# Swap by swap: a minibinder for a DUF1330 protein

The target was a DUF1330 domain-containing protein from Alphaproteobacteria.

Target sequence: MTQANELEDAALEEATQAIGEGPVVMVNLIRFRDTPNYAHDFAEVKPDSRSGYYEGYVGGFYAACEEVGVTPQLVYAGQRIHSLLAGPDDNWDDIVVVRYESFADLRAILDSDVYACRAKPHRFAVVADWRFIATRTR

Starting binder: SLEEAKKLAEKYAKKYFKKIEKFKKKLEDKDVSKEEKEKAFKELYYARLEIIGILRYLAQFFPGPEGEEFLKEIEEIREKVKKMSDELEKKLNS

Folding the sequences together gives this model.
């Protein structure tokens, strides 16, 4: 059925209404799989989850950006050193923050064939958990 | 580091040029169907977008004059590989 990391169409439509127009800053909280779980027929496998994400997924994602003609702005990317205050489920591995001129720009990327063929297989293979949070700079 | 990013850019460019040469051979092979040639060109199209996209991503880590120089190099690569891809597409469709 629907995976925990799958963006459902209903959730995307709800987000479109909630976010509205204008720039949006997306916060990604990422937990990697200990071992990548690539589909059998995917040719561009990577040997570990970090290379799968930062080489494979990022490559496919920014290829989709190039095709769609949008230029997201990387605000921050960082790996967790230590959690000073965290619950049992709060030990995320990496935080990636990206600004988009609009949520529509992000939807165009996610809806592209390039994203589906080149980025998504990496994400499903290497990301164990993901939180994808829309924010706006105050 | 910028040196590491430029070295990685050269590595990606080399991989792309190898894919170009492999595609050229498929284009001339009469035993390869047009559908198979079109699929191979689609993979080449994806590879082109991936190399440019990841290079632009890497450039975001170098906001000063060195990063601006790197972006100029990336744009030159983008124009060159697009021209090569367009020429191959014309041959595929002719």
């Amino acid at each position: 059925m629907t995976q925990a990391n799958e963006l459902e169409d209903a959730a995307l439509e709800e987000a479109t209404q909630a976010i509205g127009e204008g720039p949006v800053v997306m916060v990604n909280l990422i937990r990697f799989r200990d071992t990548p779980n690539y589909a059998h027929d995917f040719a561009e496998v990577k040997p570990d989850s970090r290379s799968g994400y930062y080489e494979g997924y990022v490559g496919g994602f920014y290829a989709a950006c190039e095709e769609v003609g949008v230029t997201p702005q990387l605000v921050y990317a960082g790996q967790r050193i230590h959690s000073l205050l965290a619950g049992p489920d709060d030990n995320w591995d990496d935080i990636v923050v990206v600004r988009y001129e609009s949520f529509a720009d992000l939807r165009a990327i996610l809806d592209s064939d390039v994203y589906a063929c080149r980025a998504k297989p990496h994400r499903f293979a290497v990301v164990a958990d993901w939180r994808f949070i829309a924010t706006r700079t105050r | 580091s910028l040196e590491e990013a430029k070295k990685l850019a050269e590595k990606y460019a080399k991989k792309y040029f190898k894919k170009i040469e492999k595609f050229k051979k498929k284009l001339e092979d009469k035993d390869v169907s047009k559908e198979e040639k079109e699929k191979a060109f689609k993979e080449l199209y994806y590879a082109r977008l991936e190399i440019i996209g990841i290079l632009r991503y890497l450039a975001q880590f170098f906001p000063g004059p060195e990063g601006e120089e790197f972006l100029k190099e990336i744009e030159e690569i983008r124009e060159k590989v697009k021209k090569m891809s367009d020429e191959l597409e014309k041959k595929l469709n002719s």

All structures and binding outcomes here were computed, and none was measured experimentally.

## Y57→F

The first variant, Y57→F, ranked worse than the starting design. On the binder's second helix, Y57 lay against target V58 and Y62. Phenylalanine kept both contacts and also reached target L74, so the contacts did not explain why removing the hydroxyl hurt.

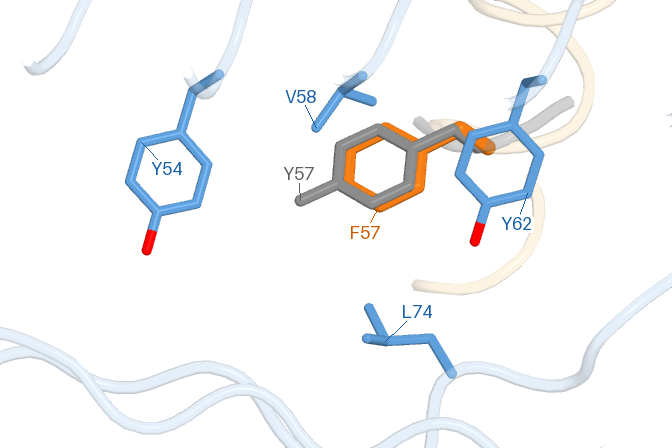
Y57→F near target V58, Y62 and L74, with the old side chain gray, the new one orange and target residues blue. The close-ups each come from a single predicted structure, whose polar contacts are dashed; some don't hold up in repeat predictions, and the text doesn't count them.

## E50→P

E50→P brought a large predicted loss. Binder E50, also on helix 2, had rested against target A63 and R118, forming a salt bridge with the arginine. The variant could not be placed reliably on the target. Proline lacks both the charge and a backbone amide hydrogen, and it probably disturbed the helix.

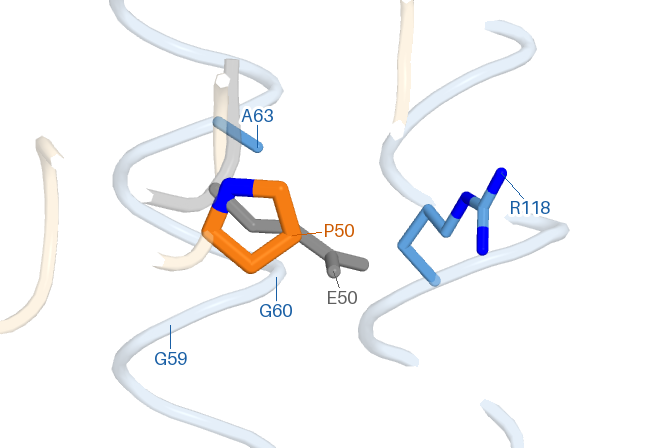
E50→P beside target G59, G60, A63 and R118.

## Y45→G/G53→I

The double swap Y45→G/G53→I ranked far worse. Binder Y45 had hydrogen-bonded to target E67, while G53, farther along helix 2, grazed target Y62 and A63. No dependable complex emerged afterward. Isoleucine may have crowded a close approach between helices, or the new glycine may have loosened helix 2.

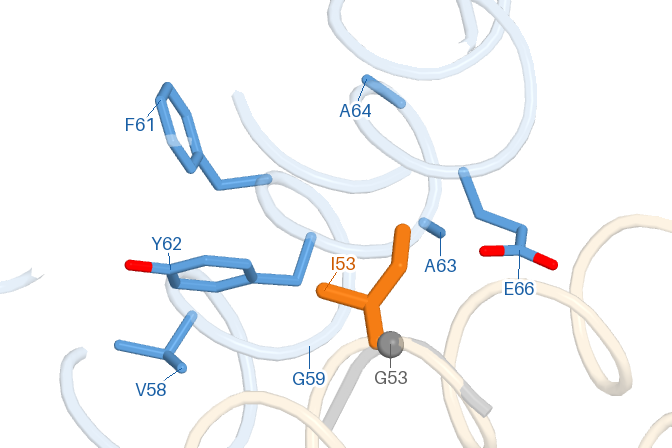
G53→I laid onto the earlier design's pose, near target G59, Y62 and A63.

## Y46→L/G53→L

Y46→L/G53→L was predicted to weaken binding greatly. It removed the helix 2 ring that had covered target V114, C117 and R118, and left the binder's placement uncertain. A second setback with a bulky residue at binder position 53 suggested a shortage of room there, although losing Y46 could also have been responsible.

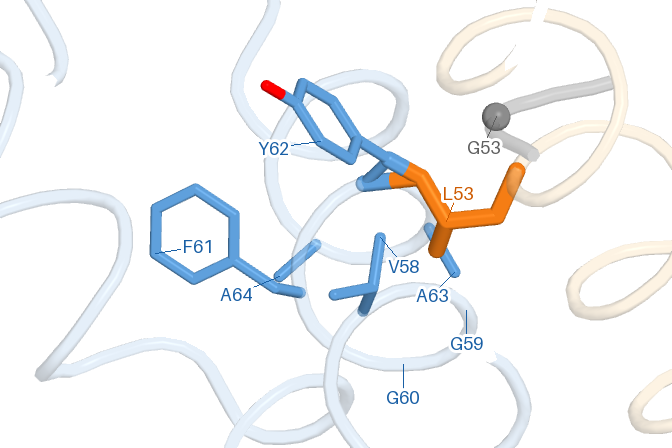
G53→L with target G59, Y62 and A63.

## K19→H/E50→D

A large predicted loss followed K19→H/E50→D. Binder K19, on helix 1, had only brushed target E44, whereas E50 had paired with target R118. The variant had no trustworthy bound arrangement. Aspartate keeps glutamate's charge but is shorter and less suited to helices, making it the likelier cause, though it was not tested alone.

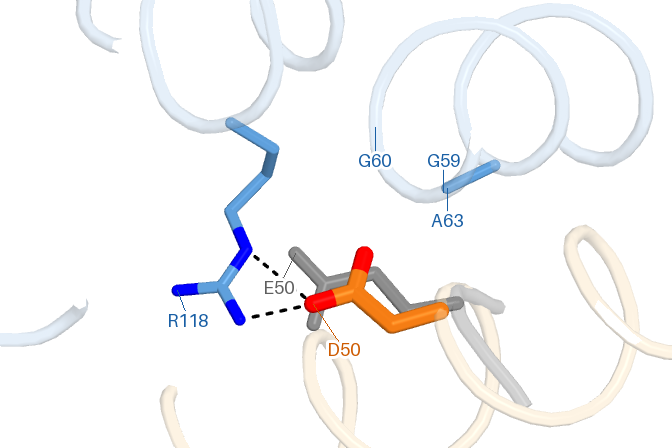
E50→D near target A63 and R118.

## I54→M/E79→K

I54→M/E79→K ranked better and became the running best. On binder helix 2, I54 had touched target G59; methionine kept that contact and extended to target V58. Binder position 79, on helix 3, had no stable target contact before or after, and neighboring R78 lost its packing and salt bridge with target E66. A longer, flexible nonpolar side chain plausibly fitted the surface better, but the gain belonged to the two swaps together.

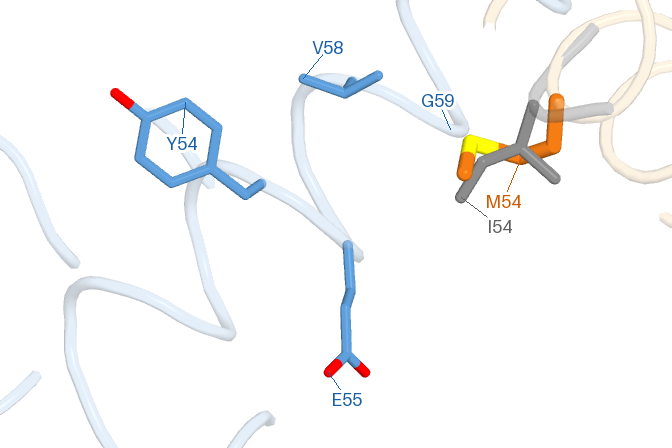
I54→M alongside target Y54, E55, V58 and G59.

## R78→A

R78→A left the ranking about level and was not kept. Binder R78 by then only skimmed target E66, and alanine made no lasting contact. Elsewhere, binder L8 met target E55, and binder Y12 hydrogen-bonded to target K46 and E55. Binder Y46, E50 and I52 lost their packing with target C117, A63 and E66, respectively. These changes may have offset one another.

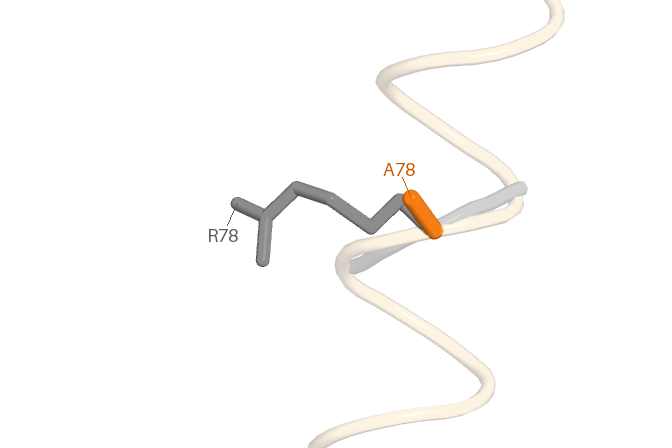
R78→A, with the old binder laid onto the new pose.

## E50→Y

E50→Y was predicted to strengthen binding and was carried forward. Binder position 50 gave up its contact with target A63 and its salt bridge to R118. Tyrosine instead lay over target G59 and hydrogen-bonded to the backbone of E55. Because glycine has no side chain, it leaves a shallow surface that an aromatic ring can cover, which probably helped here.

Binder Y46 also gained target G60 and A63 while losing C117. The improvement came despite binder E43 now sitting near the like charge of target E44.

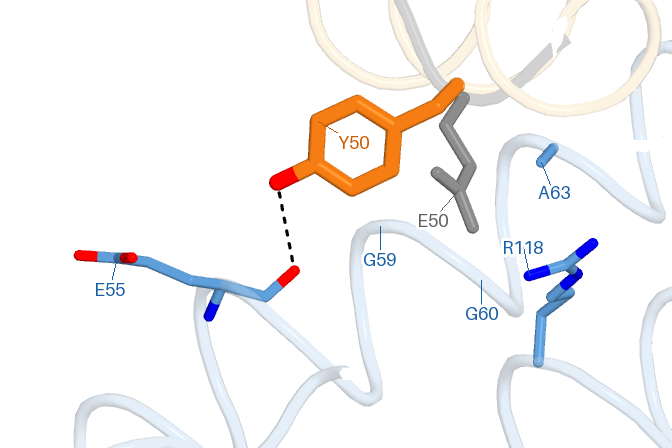
E50→Y among target E55, G59, A63 and R118.

## F17→Y

F17→Y made no appreciable difference to the ranking, and the running best stood. Neither ring at this position on binder helix 1 engaged the target steadily, so the added hydroxyl apparently had little to offer the interface.

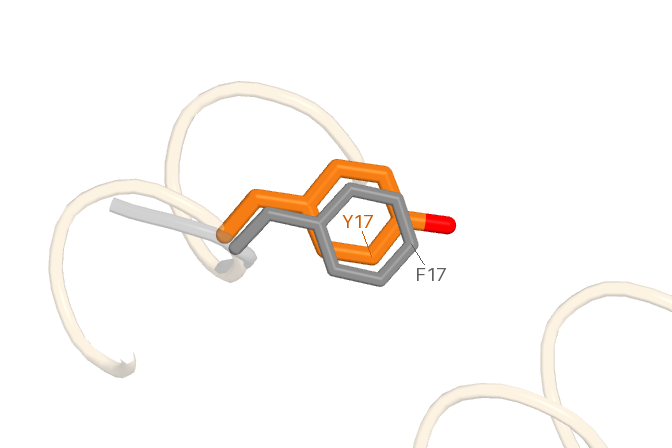
A close-up of F17→Y on the binder.

## I77→L

With I77→L, the design ranked about the same, and the swap was dropped. It exchanged similar nonpolar side chains on binder helix 3, neither in sustained contact with the target.

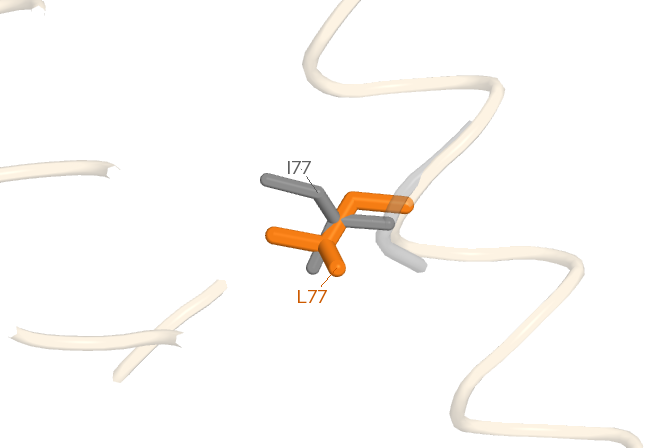
The binder's I77→L swap in close-up.

## Y50→S

Y50→S produced a large predicted loss. Serine still touched target G59, but its hydrogen bond went to that residue's backbone instead of E55's, and the binder shifted. Binder L8 gained contact with target E55, binder Y12 hydrogen-bonded to target K46 and E55, and binder E43 moved clear of target E44. Meanwhile, binder Y45 and Y46 lost packing with target E67 and G60, respectively. A hydroxyl on a short side chain seemed a poor replacement for tyrosine's reach and broad face.

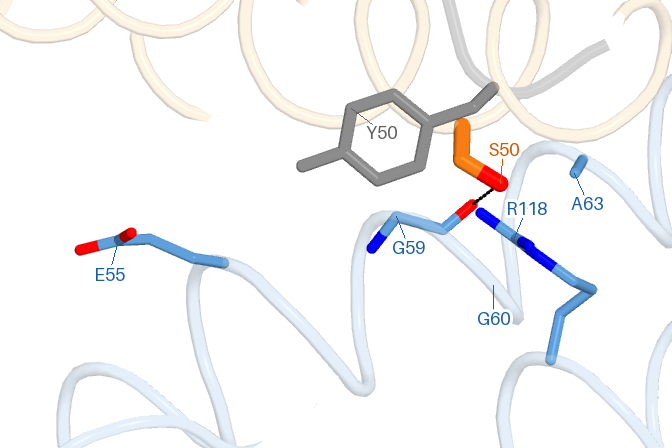
Y50→S near target E55, G59 and G60.

## D31→K

The charge reversal D31→K was roughly neutral in the ranking and was not adopted. This binder loop position had no consistent target partner with either charge. Binder R78, which had returned to target E66 in the running best, lost that contact without evident cost.

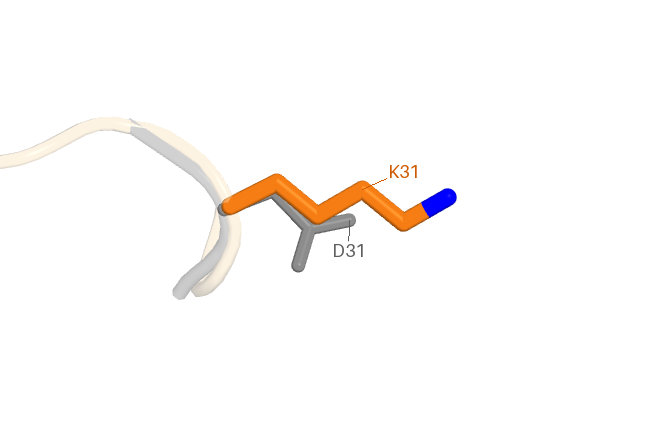
A close view of the binder swap D31→K.

## Y45→D

Y45→D gave a predicted gain and joined the running best. Binder Y45 had leaned on target E67 and hydrogen-bonded to it, while aspartate held no regular contact with the target. The contacts did not account for the improvement, but the result showed that this hydrogen bond was dispensable in the model.

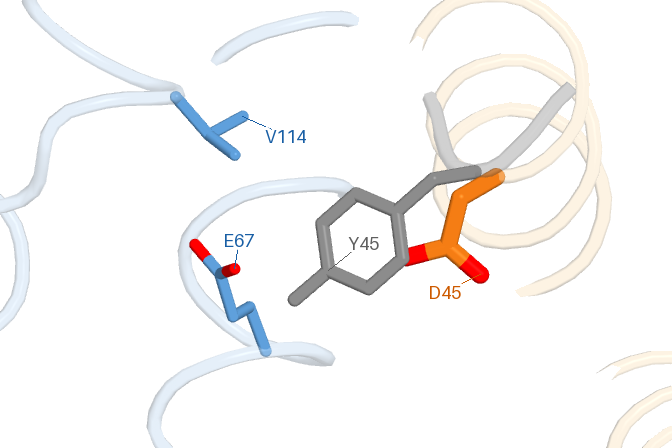
Y45→D with target E67 and V114.

## M54→Q

M54→Q ranked worse than the running best. Binder M54 had nestled against target V58 and G59, which glutamine hardly reached. The two side chains are similar in length, so the polar amide was probably a poorer match for this nonpolar patch.

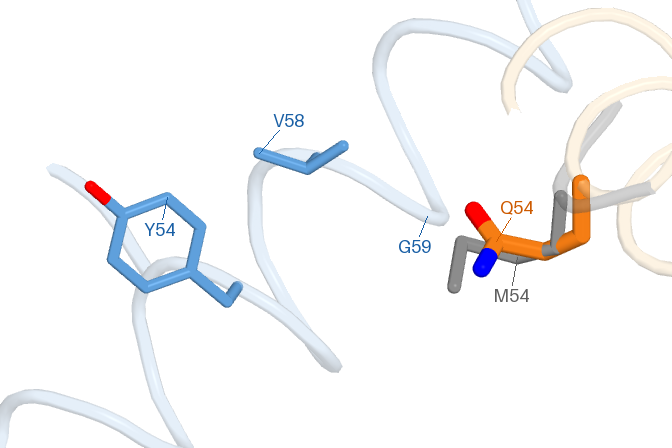
M54→Q beside target Y54, V58 and G59.

## Y50→F

Y50→F was predicted to weaken binding. The binder's ring stayed on target G59, but the hydrogen bond to the backbone of target E55 disappeared. Together with the serine variant, this suggested that both tyrosine's ring and its hydroxyl contributed.

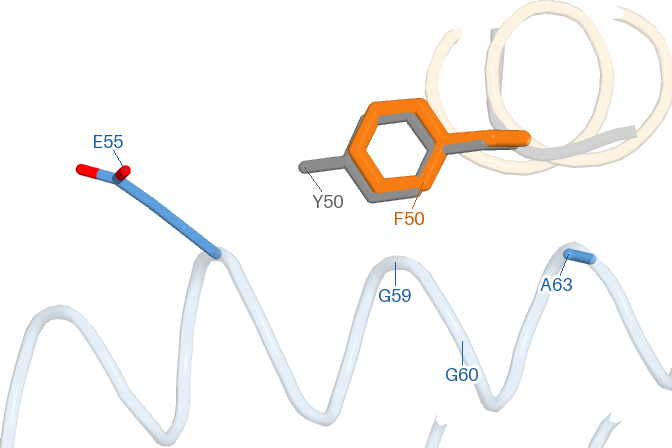
Y50→F near target E55, G59, G60 and A63.

## L49→P

The L49→P variant ranked far worse. Binder L49 had sat against target A63, E66 and E67, and proline left no convincing docked structure. As at binder position 50, it probably distorted helix 2 as well as removing a contacting side chain.

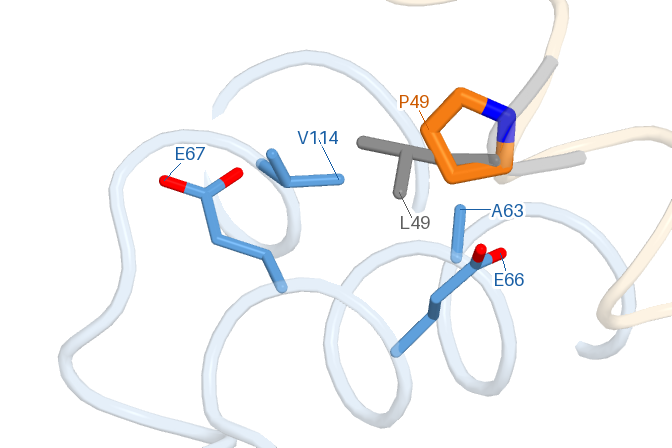
L49→P next to target A63, E66 and E67.

## I52→L/Y57→W

Combining I52→L/Y57→W led to a predicted loss. On binder helix 2, leucine preserved isoleucine's contact with target E66, while tryptophan retained target V58 and Y62 and added L74. The contacts offered no clear explanation, and neither swap could be blamed alone. As with Y57→F, reaching target L74 did not guarantee improvement.

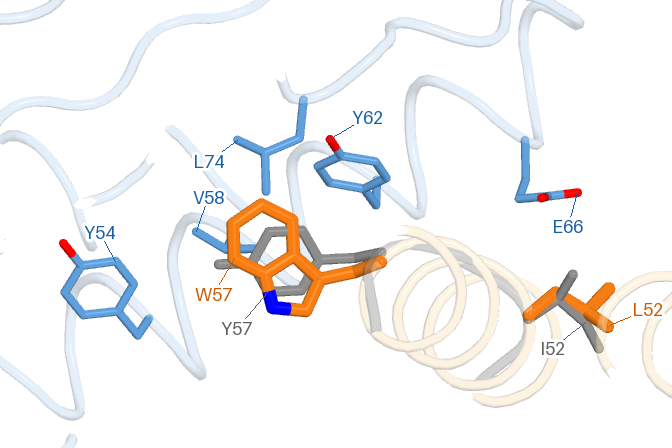
I52→L/Y57→W with target V58, Y62, E66 and L74.

## Y50→F/G53→L

Y50→F/G53→L was predicted to weaken binding sharply. Binder Y50 had engaged target E55 and G59, with binder G53 lightly touching target Y62 and A63; the variant had no reliable placement. Since Y50→F alone had caused a smaller loss, the extra damage pointed to leucine, probably because it wedged the helices apart.

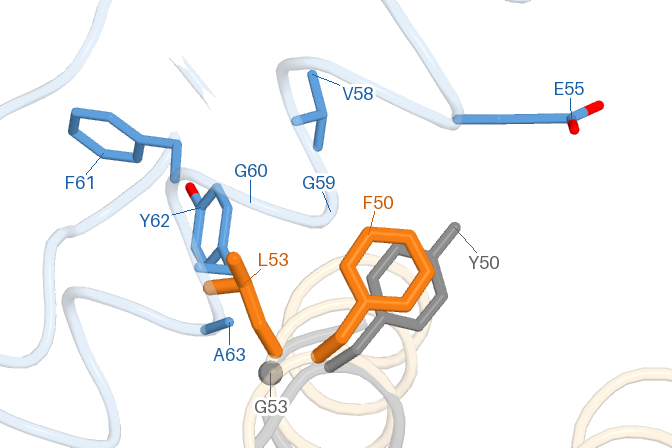
Y50→F/G53→L laid onto the earlier design's pose, near target E55, G59, Y62 and A63.

## The final design and what the target favored

The overall best design carried Y45→D/E50→Y/I54→M/E79→K. It ranked far better than the start, and its interface was predicted with confidence.

Final binder: SLEEAKKLAEKYAKKYFKKIEKFKKKLEDKDVSKEEKEKAFKELDYARLYIIGMLRYLAQFFPGPEGEEFLKEIEEIRKKVKKMSDELEKKLNS

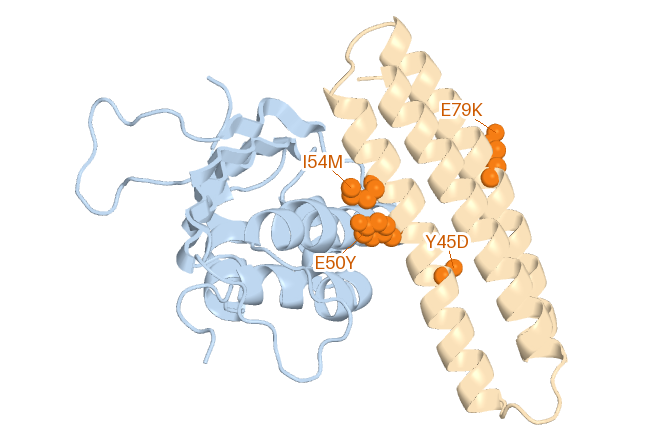
The whole final complex, with the target pale blue, the binder pale orange and side chains that differ from the start as orange spheres.

The predictions favored an intact binder helix 2 lying close to the target helix that bears G59, G60 and A63. Among the residues tried on the binder, they preferred tyrosine at 50 to cover target G59 and hydrogen-bond to the E55 backbone, nonpolar methionine at 54 against target V58 and G59, glycine at 53, and tyrosine at 57 against target V58 and Y62. Binder position 45 did better with aspartate than tyrosine, for unclear reasons.

Binder Y46, L49 and I52 supplied further aromatic and aliphatic packing. Binder E43 and R56 formed salt bridges with target R118 and E66, respectively. Binder Q60 hydrogen-bonded to target Y62 and the L74 backbone, and binder F61 rested on target L74. These last four binder positions were never varied, so their preferences remained untested.

Single swaps at binder positions 17, 31, 77 and 78 changed little. The predictions argued against proline at 49 or 50, a short side chain at 50, a polar amide at 54 and, probably because the helices ran so close together, bulk at 53.